Designing a minibinder against a Nocardia DUF6294 family protein

The target is a DUF6294 family protein from unclassified Nocardia.

Target sequence: MTTTRSSRLRRLAPLAAAVLALGVFGATTSAGPASAAAQKWYSWDHDLHSGDCTLFGGAKWTIDSDGHAWFDGTVTSSSNDDAWLMWAELRDSNGAVLTTLHNVHYYDYNDQAKFSQNLPDKHKKYRWFADGSFNKNLYPLVAKMNLRSHC

Starting binder: DDFPDDDVDVSKLSIDEKLIYYYKQIVKNLKRFLYLASRYKKDPGNEFLREAAEYFKEKAQYYARKFLRALAQ

Modelled complex:
Amino acid sequence: MTTTRSSRLRRLAPLAAAVLALGVFGATTSAGPASAAAQKWYSWDHDLHSGDCTLFGGAKWTIDSDGHAWFDGTVTSSSNDDAWLMWAELRDSNGAVLTTLHNVHYYDYNDQAKFSQNLPDKHKKYRWFADGSFNKNLYPLVAKMNLRSHC
Amino acid sequence: DDFPDDDVDVSKLSIDEKLIYYYKQIVKNLKRFLYLASRYKKDPGNEFLREAAEYFKEKAQYYARKFLRALAQ
Repeated sequence: MTTTRSSRLRRLAPLAAAVLALGVFGATTSAGPASAAAQKWYSWDHDLHSGDCTLFGGAKWTIDSDGHAWFDGTVTSSSNDDAWLMWAELRDSNGAVLTTLHNVHYYDYNDQAKFSQNLPDKHKKYRWFADGSFNKNLYPLVAKMNLRSHC
Repeated sequence: DDFPDDDVDVSKLSIDEKLIYYYKQIVKNLKRFLYLASRYKKDPGNEFLREAAEYFKEKAQYYARKFLRALAQ
């Protein structure tokens, strides 16, 4: 009998089991009060393409008056080991850039505005949720959003 | 219930490498779930927070199943 890495990892089985025991989230709170923060949304009704990658139509960014932003979209690549990179510009009614969204969950010190989704398998579609932030004082001025993408 | 792997080609991993990868994915997605769930408690009715929290919970559960399955090998 030897102590192995998988033997030590076996003691993590209770964590995995506890995670499986989580129920449907939100089922008990579906009748909760509506959000108090004002919101705007920007959506793309058609597929967007960059290199070998596709962001399917129906992608949406929502921003709120508290300076939060959130993305929901689906991406794929016709190549393995790819990645979709995205930058989101908030613009005023004249099209001038007010700011670029900052990524809450990914911190590249040299590019805090970069959102990325790895696409390792060309046979899969990847649901992509992203969470961003911006200076909330700009919210009343935001009229447009522009995406810059690279894959 | 087939979620895509985000970062690696799992077919190229040894069993020990799979276990480590799946565990890291459980923790990563569980932390994202807990963060979004805490925001939802303060902003109930926010559909984005509910959907995103549910997504990361399901993804953590996907990797938990993978972890337990690989551990049984």

Every structure and change in binding described here comes from a computational prediction, not a measurement.

1. The starting binder, our first template, has no reliable placement on the target. Would a mutant with isoleucine in place of Phe48 and serine in place of Glu51 be a stronger or weaker candidate? Result: Far stronger, the prediction suggests, and it becomes the template. On the binder's second helix, Ile48 rests against target Pro140 and Leu141, while Ser51 grazes target Asn137. Smaller side chains may fit this patch better, though neither substitution is tested alone.

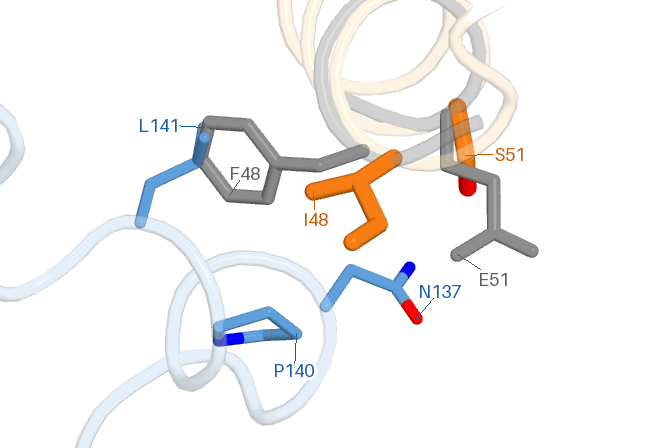
Ile48 and Ser51 by target Asn137, Pro140 and Leu141, with the old binder overlaid on the new pose (old side chains gray, new orange, target blue). The close-ups each come from a single predicted structure, whose polar contacts are dashed; the text goes by what most predictions agree on, which may be fewer bonds.

2. Binder Ala37 touches target Phe25, Leu49 touches target Leu141, and Leu71 touches target Leu9 and Arg10. Does the binder hold tighter with tyrosine, proline and valine in their respective places? Result: No; its predicted grip loosens greatly. No dependable pose remains, perhaps because proline disrupts the helix or tyrosine crowds target Phe25.

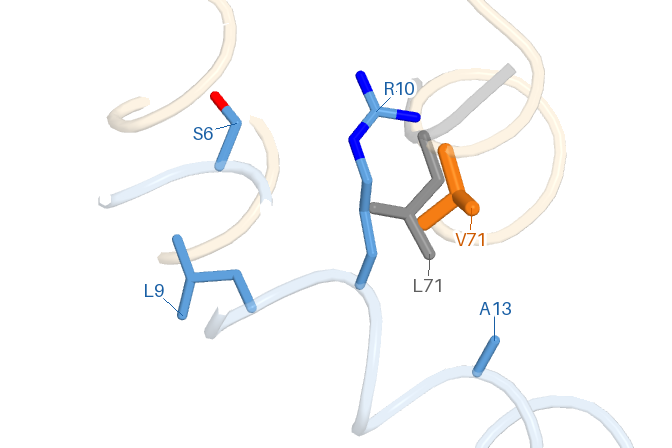
Valine in place of Leu71, with target Leu9 and Arg10.

3. Binder Ala37 and Ala53 both meet target Phe25, and Arg39 forms a salt bridge with target Asp92. Is binding worse or better with serine in place of Ala37, methionine in place of Arg39 and phenylalanine in place of Ala53? Result: Much worse, as modelled. The binder's position becomes uncertain. Added bulk or polarity beside target Phe25 could be responsible, as could the lost charge.

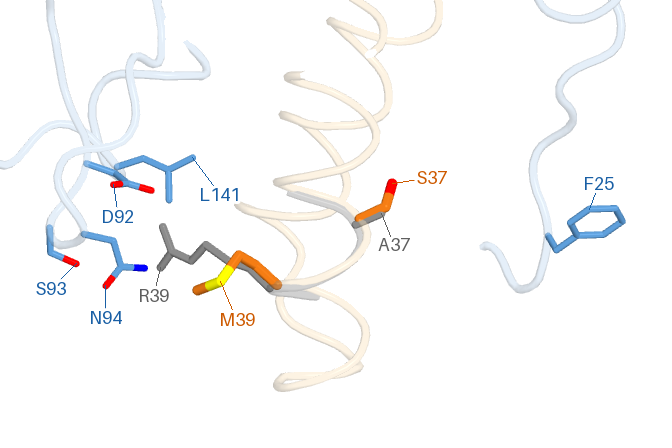
Methionine in place of Arg39 and serine in place of Ala37, with target Phe25 and Asp92.

4. Binder Asp1 grazes target Lys136, Leu19 touches target Leu9, and Tyr35 hydrogen-bonds to target Asp92 and Asn94. How does a mutant with serine, asparagine and tryptophan in their respective places compare with the template? Result: It is predicted to bind far more weakly. The pose shifts: Ser1 has no steady partner, Asn19 hardly reaches target Leu9, and Trp35 lies against target Leu141. Lost hydrophobic packing at position 19 may contribute.

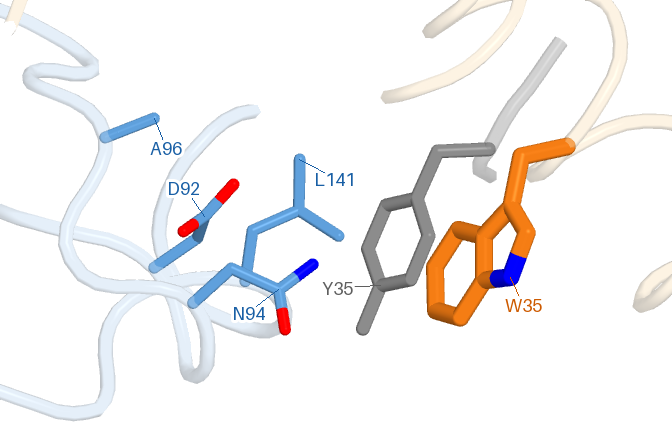
Tryptophan in place of Tyr35, with target Asp92, Asn94 and Leu141.

5. Binder Tyr55 contacts target Asn135, and Leu71 contacts target Leu9 and Arg10. Is it true that leucine in place of Tyr55 and tyrosine in place of Leu71 weaken binding? Result: False; predicted binding barely shifts, and the template stays. Leu55 meets target Asn135 and Leu138, while Tyr71 meets target Arg5, Arg10 and Ala13. Both sites seem to tolerate another large side chain.

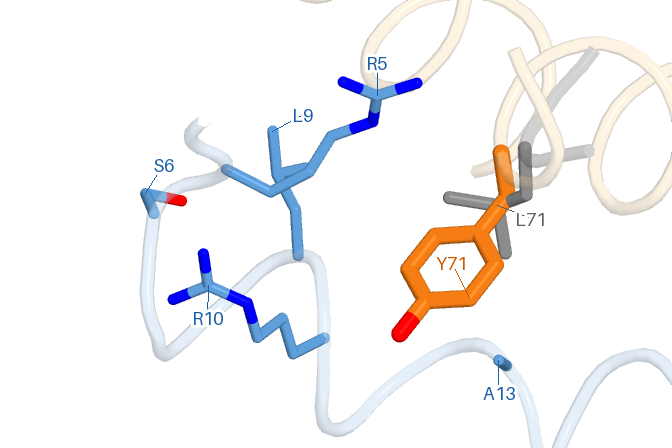
Tyrosine in place of Leu71, with target Arg5, Arg10 and Ala13.

6. Binder Ile48 sits against target Pro140 and Leu141, with Ser51 near target Asn137. Would tyrosine in place of Ile48 and lysine in place of Ser51 make a stronger or weaker candidate? Result: Weaker, by prediction. Tyr48 trades target Leu141 for Pro33, Lys51 leans on target Asn137, and the binder's opening loop loses hydrogen bonds. An aromatic ring may fit position 48 poorly.

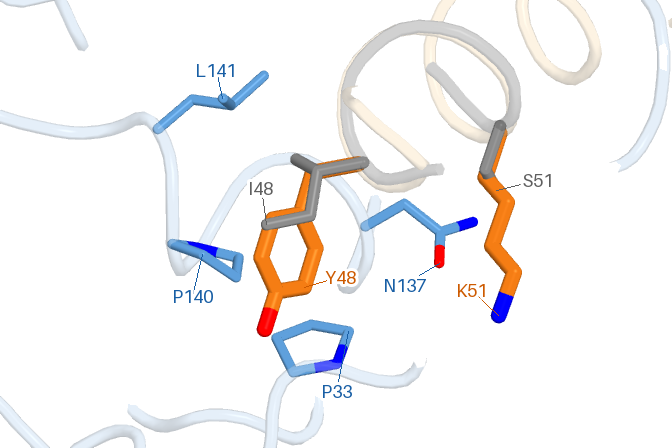
Tyrosine in place of Ile48 and lysine in place of Ser51, with target Pro33, Asn137 and Pro140.

7. Binder Asp7 hydrogen-bonds to target His102 and Gln112, Ile48 meets target Pro140 and Leu141, and Leu68 touches target Ala13 and Ala16. Does glycine in place of Asp7, with phenylalanine in place of both Ile48 and Leu68, tighten the hold? Result: No; the computed hold is far looser. No convincing pose emerges. Phe48, shared with the starting design, again casts suspicion on a ring there.

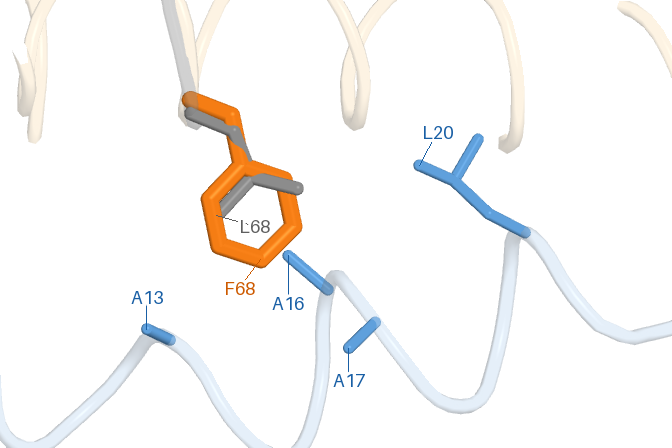
Phenylalanine in place of Leu68, overlaid on the template's pose by target Ala13 and Ala16.

8. Binder Arg32 hydrogen-bonds to the backbone of target Leu98, Arg39 pairs with target Asp92, and Leu71 touches target Leu9 and Arg10. Is binding worse or better with asparagine, valine and tyrosine in their respective places? Result: Far worse in the prediction, with no reliable placement. Mutant 5 tolerates Tyr71, so the arginine replacements are the likelier cause.

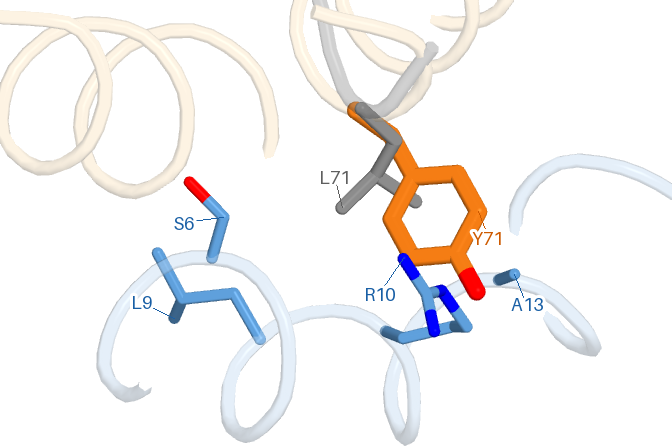
Tyrosine in place of Leu71, overlaid on the template's pose by target Leu9 and Arg10.

9. Binder Asp16 forms a salt bridge with target Arg5, and Tyr35 contacts target Asp92, Asn94 and Ala96. How does the binder fare with glutamate in place of Asp16 and arginine in place of Tyr35? Result: It is expected to bind much more weakly, and finds no settled pose. Glutamate preserves the charge, so losing the tyrosine may matter more, although the longer acid could also misfit.

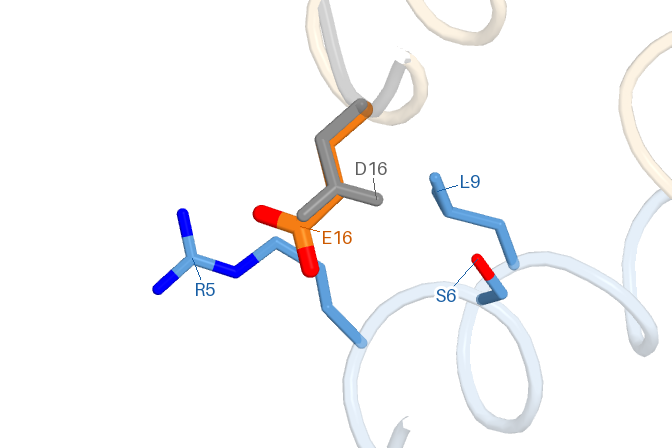
Glutamate in place of Asp16, overlaid on the template's pose by target Arg5 and Leu9.

10. Binder Pro4 has no steady partner, Arg32 bonds to target Leu98, and Arg39 pairs with target Asp92. Is it true that aspartate, tyrosine and lysine in their respective places weaken binding? Result: False; predicted binding strengthens, and this becomes the template. Tyr32 hydrogen-bonds to target Asp92 and lies against target Leu98 and Leu141, while Asp4 and Lys39 make no lasting contact. Binder Tyr35 and Leu36 also gain contact with target Leu141, as the opening loop loses hydrogen bonds. Better burial of this hydrophobic patch plausibly explains the gain, but no substitution is isolated.

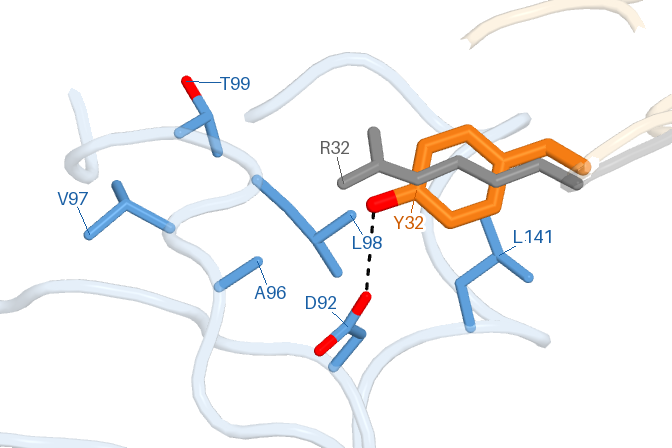
Tyrosine in place of Arg32, with target Asp92, Leu98 and Leu141.

11. Binder Ser51 now hydrogen-bonds to target Asn137, and Lys57 lies along target Leu22 and Gly23, bonding to the latter's backbone. Would lysine in place of Ser51 and glutamine in place of Lys57 give a stronger or weaker candidate? Result: Neither; it is modelled as about equivalent, and the template stays. Both new residues only brush their partners, suggesting these hydrogen bonds are dispensable.

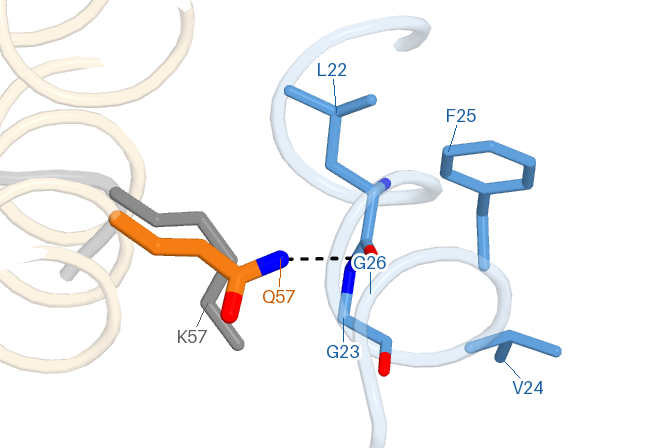
Glutamine in place of Lys57, with target Leu22 and Gly23.

12. Binder Leu19 touches target Leu9, and Leu68 touches target Ala13 and Ala16. Does the binder grip more tightly with isoleucine in place of Leu19 and phenylalanine in place of Leu68? Result: Yes, according to the prediction, and both carry forward into the template. Ile19 stays on target Leu9, while Phe68 additionally reaches target Ala17 and Leu20. The small alanines probably leave room for a broad ring, though either substitution could contribute.

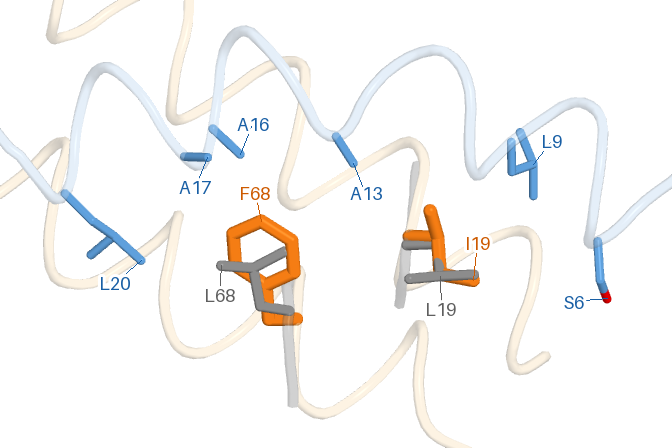
Phenylalanine in place of Leu68 and isoleucine in place of Leu19, with target Leu9, Ala13, Ala16, Ala17 and Leu20.

13. Binder Asp7 and Tyr21 have no steady target contact here, while Glu54 hydrogen-bonds to the backbone of target Phe25. Is binding worse or better with glycine, phenylalanine and glutamine in their respective places? Result: Neither; computed binding is essentially unchanged, and the template stays. Gly7 and Phe21 remain unengaged and Gln54 only grazes target Phe25, so that hydrogen bond appears to add little.

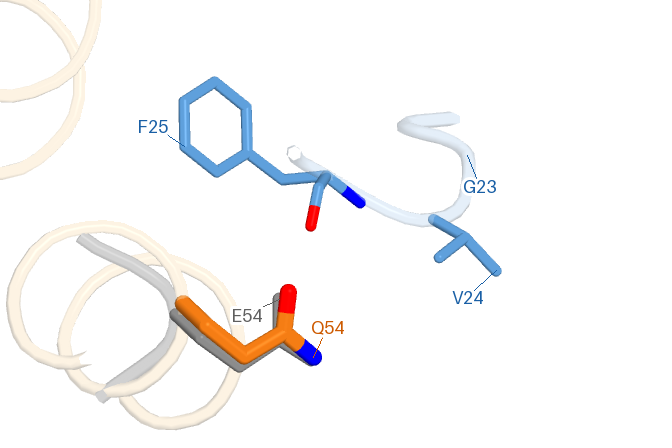
Glutamine in place of Glu54, with target Val24 and Phe25.

14. Neither Asp7 nor Lys59 of the binder steadily touches the target. How does a mutant with glycine in place of Asp7 and arginine in place of Lys59 compare? Result: It is predicted to bind much like the template, which is retained. The new residues also lack steady partners, which probably explains this.

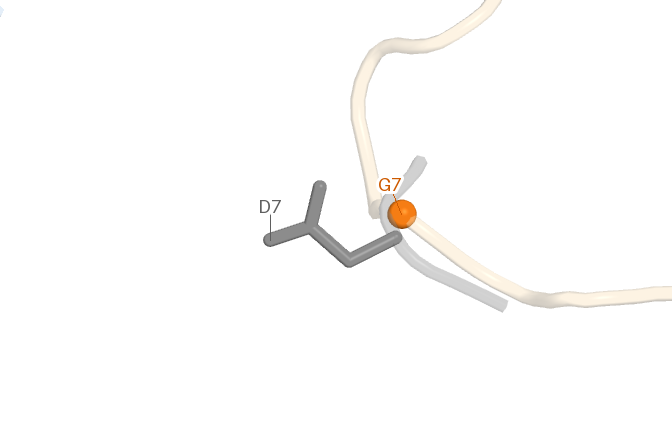
Glycine in place of Asp7, with no target residue near enough to draw.

15. Binder Tyr23 rests on target Leu12 and Leu15, Arg50 touches target Gly26, and Glu54 bonds to target Phe25. Is it true that aspartate, tyrosine and glutamine in their respective places weaken binding? Result: True; modelled binding weakens. Asp23 keeps target Leu12 but loses Leu15, while Tyr50 packs against and hydrogen-bonds to target Phe25, which Gln54 merely brushes. Mutant 13 tolerates Gln54, so the likely cost is a charge beside the target's leucines, the loss of Arg50, or both.

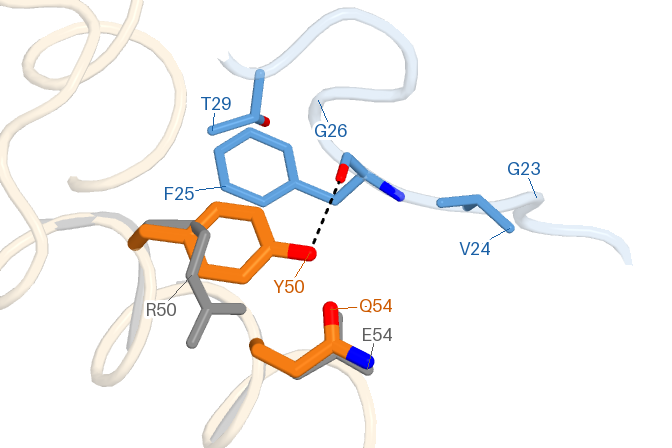
Tyrosine in place of Arg50 and glutamine in place of Glu54, with target Phe25 and Gly26.

16. Binder Ile19 contacts target Leu9, and Arg50 contacts target Gly26. Would methionine in place of Ile19 and glutamate in place of Arg50 make a stronger or weaker candidate? Result: Far weaker, the prediction indicates. Both contacts persist, Glu50 adds a hydrogen bond to the backbone of target Ala27, and binder Lys57 loses its packing against target Gly23. These modest changes do not explain so large a drop.

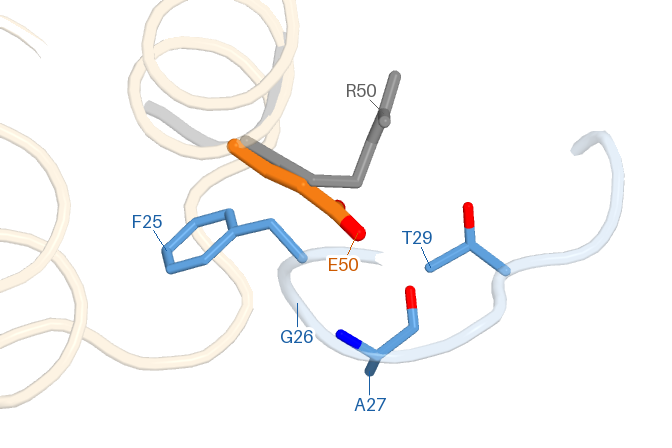
Glutamate in place of Arg50, with target Gly26 and Ala27.

The best design overall is mutant 12, predicted to bind far better than the start. It carries Asp4, Ile19, Tyr32, Lys39, Ile48, Ser51 and Phe68.

Final binder: DDFDDDDVDVSKLSIDEKIIYYYKQIVKNLKYFLYLASKYKKDPGNEILRSAAEYFKEKAQYYARKFFRALAQ

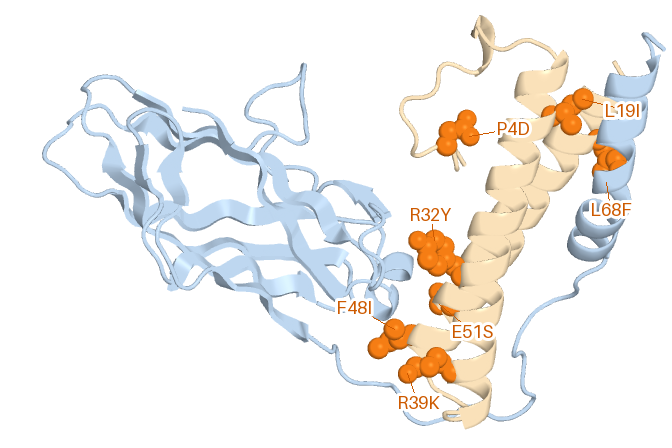
The final complex, with the target pale blue, the binder pale orange and side chains differing from the start as orange spheres.

What does this target want from a binder? The predictions favor two helices covering three largely hydrophobic areas. Along the target helix from Leu9 to Leu20, they favor aliphatic residues at binder positions 19 and 26 and aromatics at 23, 67 and 68, with binder Asp16 pairing with target Arg5 nearby. Around target Phe25, they favor small Ala37 and Ala53 alongside the binder's Phe33 and Tyr40. At target Leu98, Pro140 and Leu141, they favor binder Ile48, Leu36, Tyr35 and Tyr32, the last also hydrogen-bonding to target Asp92.

Binder positions 7, 21 and 59 appear tolerant, as do the hydrogen-bonding positions 51, 54 and 57. The predictions disfavor mutants with aromatics at 48, bulk at 37 or 53, proline at 49, small polar residues at 19 or 23, or replacements for Tyr35 or Arg50. Each of these comes with other substitutions, so its individual cost remains an inference.